Reshaping a nanobody against a transcriptional regulator

The target is a transcriptional regulator, or possibly one domain of it.

Target sequence: MSNLLLTKVAQKRGSRAGGELVEVLQSIGVQRNYALVLTSLSADDWTDSTNLQKSCGLRQPEVSVAIRELLEGEMVEVEPQRNGQRGRPRHMYRLKGGLFEIIKPYVDEAEAELKKLEGNLSRLNEVSEALANNATS

The binder is a nanobody (VHH) of 116 residues, numbered sequentially along the chain rather than by an antibody scheme.

Starting sequence: EVQLVESGGGLVQAGGSLRLSCAASGSYFSTSNVGWYRQAPGKQRVVVASITFRGRITYSNSVKGRFTISRDNAKNTVYLQMNSLKPEDTAVYYCWLRRLFSEEYWGQGTQVTVSS

Here is the predicted structure of the unmutated complex.
Amino acid sequence: MSNLLLTKVAQKRGSRAGGELVEVLQSIGVQRNYALVLTSLSADDWTDSTNLQKSCGLRQPEVSVAIRELLEGEMVEVEPQRNGQRGRPRHMYRLKGGLFEIIKPYVDEAEAELKKLEGNLSRLNEVSEALANNATS
Amino acid sequence: EVQLVESGGGLVQAGGSLRLSCAASGSYFSTSNVGWYRQAPGKQRVVVASITFRGRITYSNSVKGRFTISRDNAKNTVYLQMNSLKPEDTAVYYCWLRRLFSEEYWGQGTQVTVSS
């Protein structure tokens, strides 16, 4: 699936369709908290943890864990800290690239597993036919 | 879904070296963060070293400069080269794998004992 298509799907599905994207991500093994955070981030706009908590329906620890893993995976970037900024800085986050590019390695691994399973099923059919032919001969 | 099998532990004199290996069965190794934790008697399991699927490496301060983590995605294997071992490194060493955005998995552990 192309990067442009995933971007358009996320943008057009801000209500009903956004929920479907989360469910599809879950179906390929992405835990719900991460799927919610991933689909609530964009490459174009910065957001903070408080807004992510609200949009995802998640509490601060759940958002913090998800963001930490995304940062360690280099999938999210932090807005550069402002020099001379007063008070406690709020960390702002955005996607590092498009959603498709972020999850493509995960999709590629899922496709490899599917091909492996398809090969195993082909071998099962071959063995079953050999056993059936043996029984009739 | 993922099984982790450690090897390479044992008894070694202080100042010596060991190399731990952890083979992962199943899929998704190349898109997982992997690493090593250890648990000394009566203590909590703590991180020793980790390497992300993109290759970013992190060490605990107690092992920096002595231990080296590496991964071989073609063999689904993560390694821990442990040099200049100290009695304080005595622990059960656990292989750890976290599939991106998913669950984590643990090996059964391999004992490392460093005699003085």

The site on the target combines helical residues (Y34, L38, V65, E69, L70, E72, G73, I103, P105, Y106, E109, A110 and E113) with loop residues (G29, V30, Q31, E74 and M75). All structures and binding changes here are computed, and none is measured. Each mutant is built on the best design so far, called the baseline, and compared with it. Swaps always refer to binder residues.

1. The first mutant combines Y28F in CDR1 with F53W in CDR2. The starting design cannot be placed reliably on the target, so neither old residue has known partners. The mutant is predicted to bind about as strongly as the baseline, and neither swap is kept. Its position is just as uncertain, leaving no contacts to interpret.

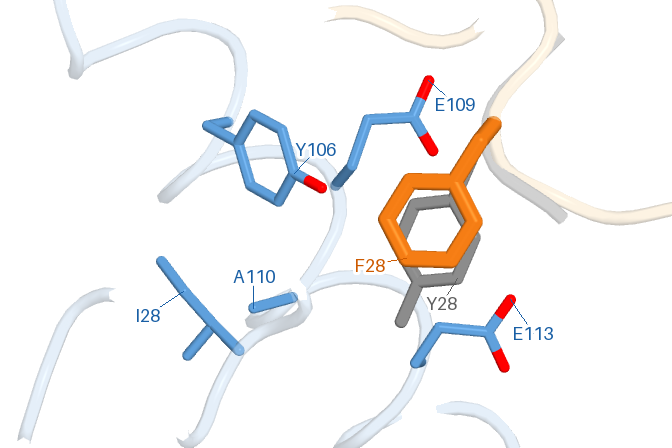
The Y28F swap with target Y106, E109, A110 and E113, showing the old side chain in gray, the new one in orange and target residues in blue. These views use one predicted model apiece and draw its polar contacts as dashes; the discussion ignores those that don't recur across predictions.

2. Next comes Y28F alone, removing the hydroxyl from a tyrosine with no established contacts. Versus the baseline, it is predicted to bind better, and it is kept. The nanobody now has a defined position, with F28 against target E109. A plain phenyl ring may suit the carbon portion of that glutamate, with no hydroxyl to strip of water. The contacts do not explain why adding F53W erases the gain.

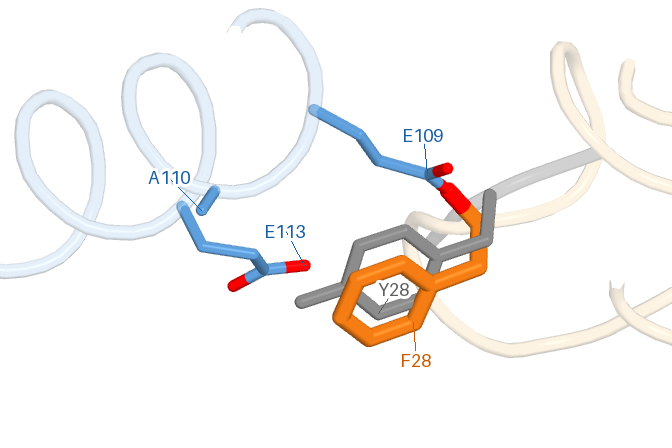
The Y28F swap with target E109, A110 and E113.

3. S30R replaces a CDR1 serine that has no consistent contact with the target. Carrying it, the binder is expected to attach with about equal firmness, so the baseline stands. R30 only grazes target E109. Binder L100 gains contact with target Y106, while binder R56 loses its salt bridge to E74 and F101 leaves I102. These changes may offset each other.

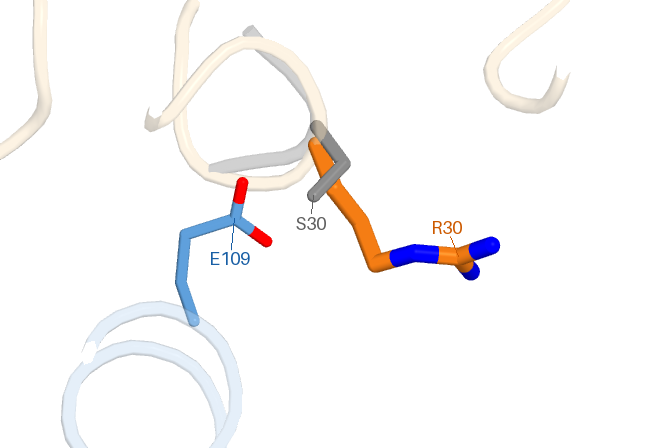
The S30R swap with target E109.

4. This mutant pairs R56H in CDR2 with S102T in CDR3. R56 forms a salt bridge with target E74, and S102 hydrogen-bonds to the backbone of target G29. The model says the pair probably impairs binding, and it is dropped. The nanobody no longer settles into a reliable position. Histidine is shorter than arginine and mostly neutral, and threonine adds a branch near the target backbone, so either could be responsible.

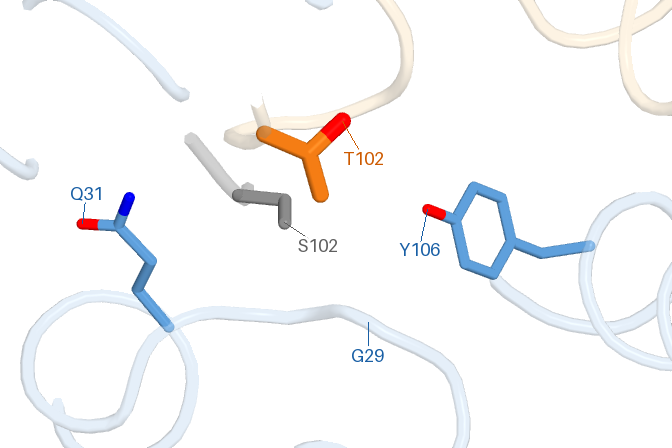
The S102T swap with target G29, Q31 and Y106.

5. R99Q changes a CDR3 arginine that rests against target Y106. Applied to this binder, it yields a tighter predicted binder and is carried forward. Q99 makes no lasting contact itself, but its surroundings shift. Binder F28 reaches target A110, S30 gains a backbone hydrogen bond to E109, and L100 trades a backbone hydrogen bond to Y106 for packing against it. Binder F101 loses its backbone hydrogen bond to E69 and its contact with I102. The benefit seems indirect, perhaps because withdrawing the arginine lets other residues seat better.

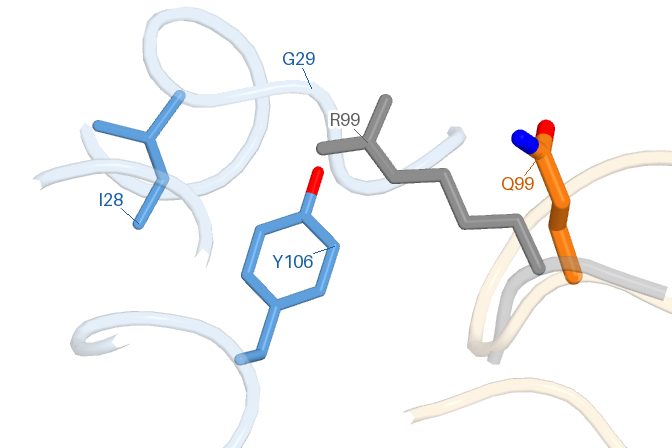
The R99Q swap with target I28, G29 and Y106.

6. S30R returns, now with S102Q. In this baseline, S30 has a backbone hydrogen bond to target E109, and S102 only brushes target Q31 and Y34. The modelled interface is plausibly more stable, and both swaps are kept. R30 retains the backbone bond, while Q102 lies against target Y106 and hydrogen-bonds to it. Binder S27 and T31 lose hydrogen bonds to E113 and E109, respectively. Glutamine's longer reach is an appealing explanation, but S30R was tried alone only on an earlier baseline, so the credit stays with the pair.

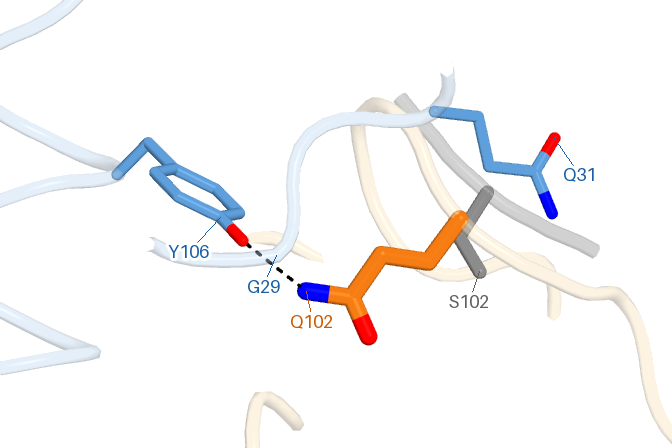
The S102Q swap with target G29, Q31 and Y106.

7. N33R in CDR1 is combined with R54M in CDR2. N33 hydrogen-bonds to target E72, while R54 lies along target G73 and E74 and hydrogen-bonds to the G73 backbone. The mutant is predicted to bind far less strongly than the baseline and is discarded. It has no dependable position on the target. Arginine may be too long for position 33, and methionine removes a positive charge from an acidic patch, but these effects cannot be separated.

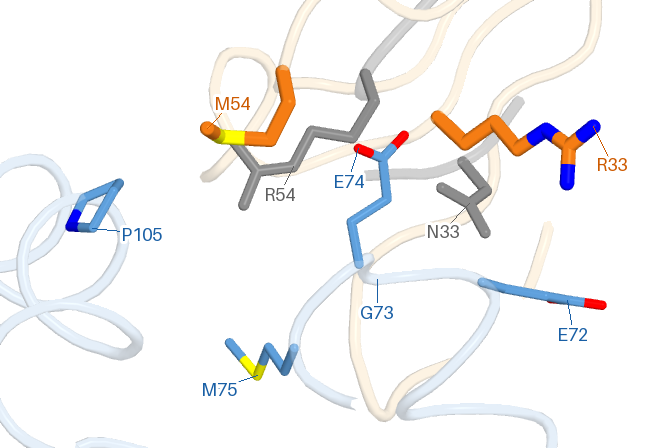
The R54M and N33R swaps with target E72, G73, E74, M75 and P105.

8. R54K alters the same arginine, with its packing on target G73 and E74 and its hydrogen bond to the G73 backbone. Versus the baseline, the mutant binds about equally well in the prediction, and arginine stays. K54 keeps the packing without the hydrogen bond. This suggests that a long, positive side chain matters more here than that particular bond.

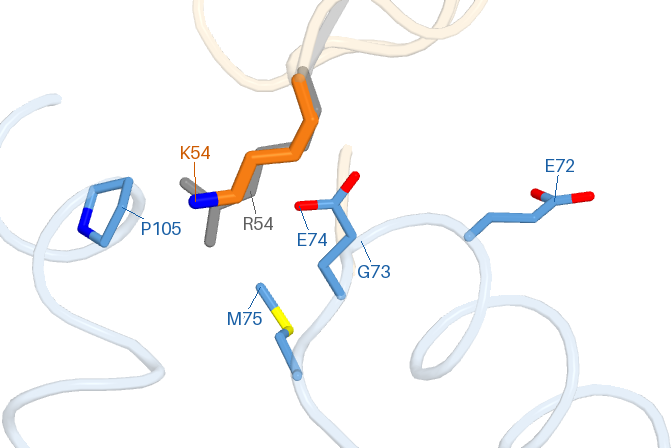
The R54K swap with target E72, G73, E74, M75 and P105.

9. T31V in CDR1 is tried with F53W. T31 sits against target P105 and E109, and F53 against target G73. Carrying both, the binder is expected to attach more firmly, and this becomes the baseline. V31 keeps the same partners, with a methyl in place of the hydroxyl. W53 spreads across G73, M75 and P105, and binder R54 gains a salt bridge to E74. Better cover of a nonpolar patch may explain the gain, though neither swap is isolated. F53W was also in the first mutant, which gained nothing, so its value may depend on context.

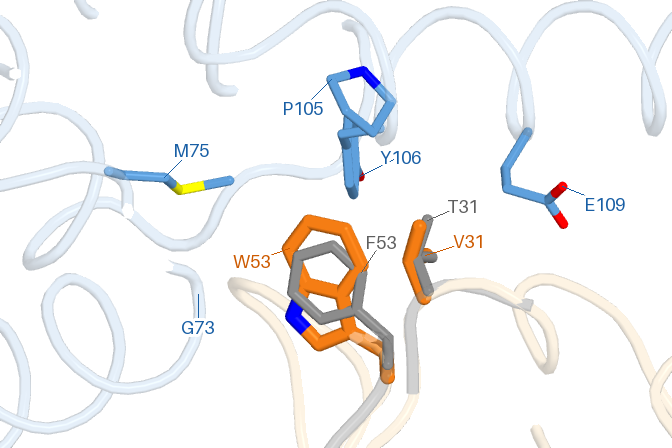
The F53W and T31V swaps with target G73, M75, P105, Y106 and E109.

10. F101I changes a CDR3 phenylalanine nestled among target V30, Y34, L38, L70, M75, I103 and Y106. Its backbone hydrogen-bonds to the Q31 backbone and to E69. By the prediction, the swap probably impairs binding severely, and it is not kept. The nanobody loses its defined position. Isoleucine is hydrophobic too, but being smaller and not flat, it likely cannot fill this pocket as the ring does.

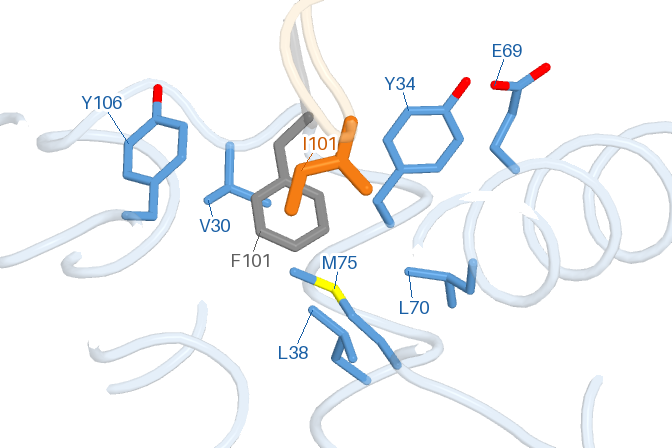
The F101I swap with target V30, Y34, L38, E69, L70, M75 and Y106.

11. Q99P and Q102G both lie in CDR3. Q99 just brushes target E69, while Q102 contacts target G29 and Y106 and hydrogen-bonds to the latter. Together they yield a looser predicted binder, and the baseline is unchanged. P99 still brushes E69, G102 only grazes Q31 and Y34, and binder R54 loses its salt bridge to E74. Losing the side chain at 102 is a plausible cost, although proline and glycine could also disturb the loop's shape.

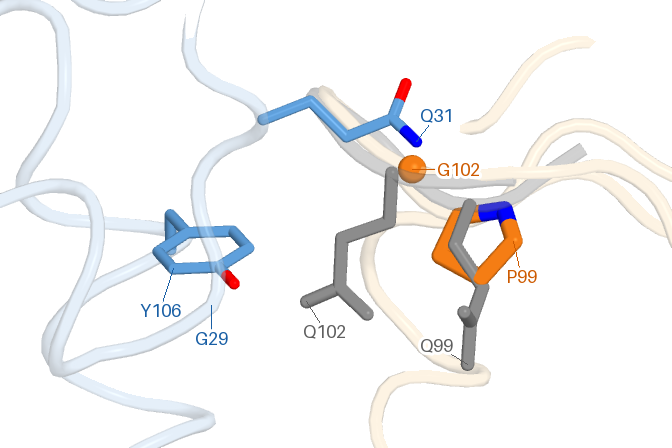
The Q102G and Q99P swaps with target G29, Q31 and Y106.

12. R54Y replaces the arginine that now forms a salt bridge with target E74 as well as its contacts with G73. The modelled interface is plausibly less stable, so R54 remains. Y54 lies against target E72 and G73 and hydrogen-bonds to the E72 backbone, but it loses E74. Binder F28 gains a backbone hydrogen bond to E109, whereas N33 lets go of E72, W53 of G73 and L100 of E69. With lysine tolerated earlier, the result points to a preference for a flexible, positive side chain.

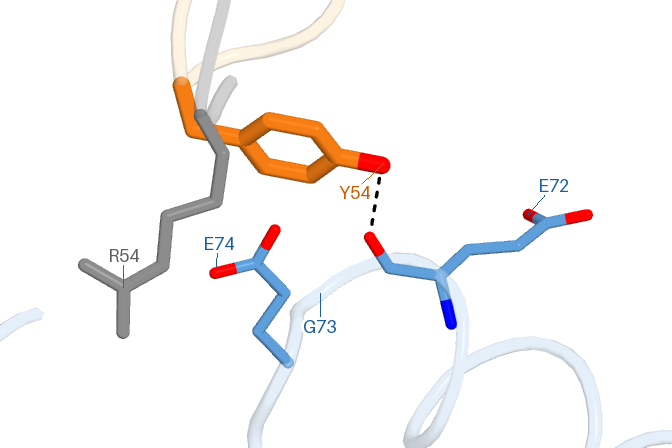
The R54Y swap with target E72, G73 and E74.

13. F101L revisits the phenylalanine in the pocket lined by target Y34, L38, L70 and their neighbours. The mutant is predicted to bind far less strongly than the baseline and is set aside. Again, no reliable placement emerges. Leucine branches differently from isoleucine yet fares similarly, which suggests that the pocket needs the ring's size and shape as well as its hydrophobicity.

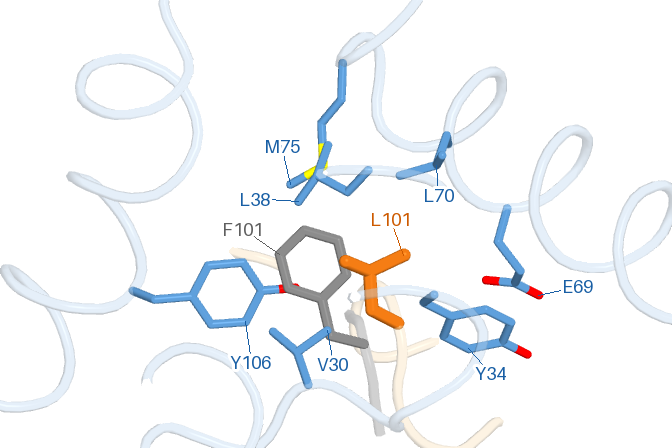
The F101L swap with target V30, Y34, L38, E69, L70, M75 and Y106.

14. L100F enlarges the CDR3 leucine that sits against target E69, M75 and Y106. Versus the baseline, it is predicted to bind far worse, and leucine is retained. F100 keeps E69 and M75 but touches G73 instead of Y106. Binder R30 gains a hydrogen bond to the target P105 backbone, and R98 packs against E69. However, binder N33 loses its hydrogen bond to E72, and R54 loses both its G73 packing and its E74 salt bridge. The ring may crowd this area and displace the neighbouring loops.

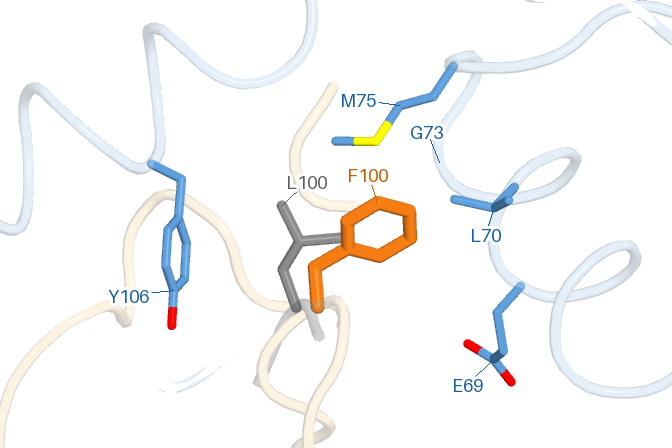
The L100F swap with target E69, L70, G73, M75 and Y106.

15. R98Y and L100V are combined in CDR3. R98 hydrogen-bonds to target Y34 and forms a salt bridge with E69, while L100 contacts E69, M75 and Y106. Carrying both swaps, the binder is expected to attach much less firmly, and neither is kept. Y98 merely rests against E69, and V100 trades its packing for a backbone hydrogen bond to Y106. Binder F28 and F29 gain backbone hydrogen bonds to E109, and F101 shifts from L38 towards E69. The N33–E72 and R54–E74 links across the interface disappear. Lost charge at 98 and lost bulk at 100 could both contribute.

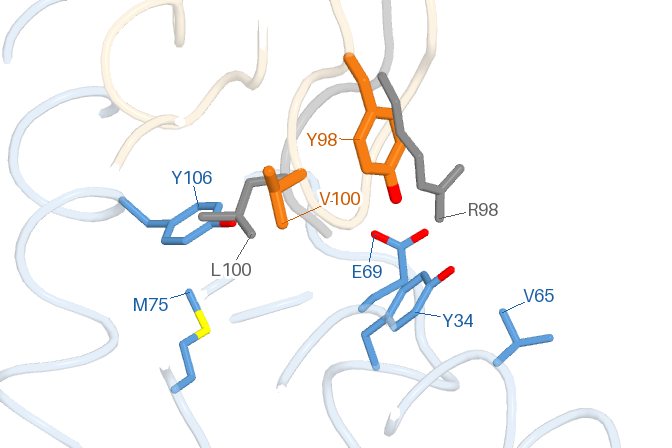
The L100V and R98Y swaps with target Y34, V65, E69, M75 and Y106.

The best design overall is mutant 9, which carries Y28F, S30R, T31V, F53W, R99Q and S102Q. It is predicted to bind far better than the starting nanobody, and its interface is modelled with confidence.

Final sequence: EVQLVESGGGLVQAGGSLRLSCAASGSFFRVSNVGWYRQAPGKQRVVVASITWRGRITYSNSVKGRFTISRDNAKNTVYLQMNSLKPEDTAVYYCWLRQLFQEEYWGQGTQVTVSS

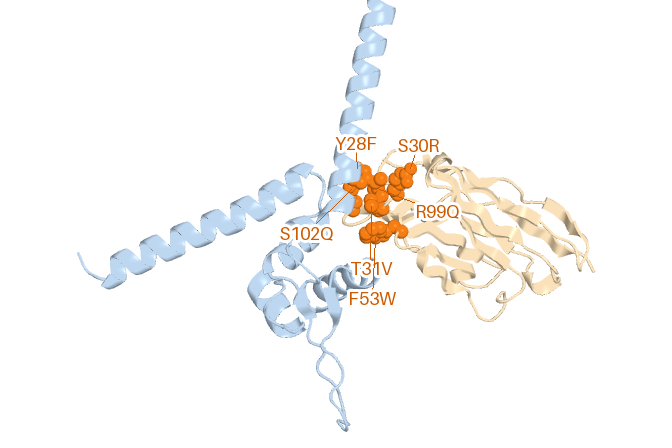
The whole final complex, with the target in pale blue, the binder in pale orange and side chains that differ from the start as orange spheres.

For this target, the predictions favor a nonpolar centre with polar partners around it. Binder F101 anchors the interface in the pocket of target V30, Y34, L38, L70, M75, I103 and Y106, with a medium-sized leucine beside it at 100. Binder F28, V31 and W53 extend the cover over target A110, E109, P105, M75 and G73.

Along the acidic edge, the predictions favor a long, positive side chain at binder position 54, facing target E74. The best design also keeps R98 against target E69 and Y34, and N33 against E72, though these were changed only alongside other swaps. Glutamine suits binder position 99 better than arginine, and glutamine at 102, introduced together with R30, reaches target Y106.

The models argue against isoleucine or leucine at binder position 101, phenylalanine at 100 and tyrosine at 54, as well as the paired swaps that remove R56, R98, N33 or Q102. A new contact is best judged by what happens around it, since several mutants gain a hydrogen bond and still lose predicted affinity.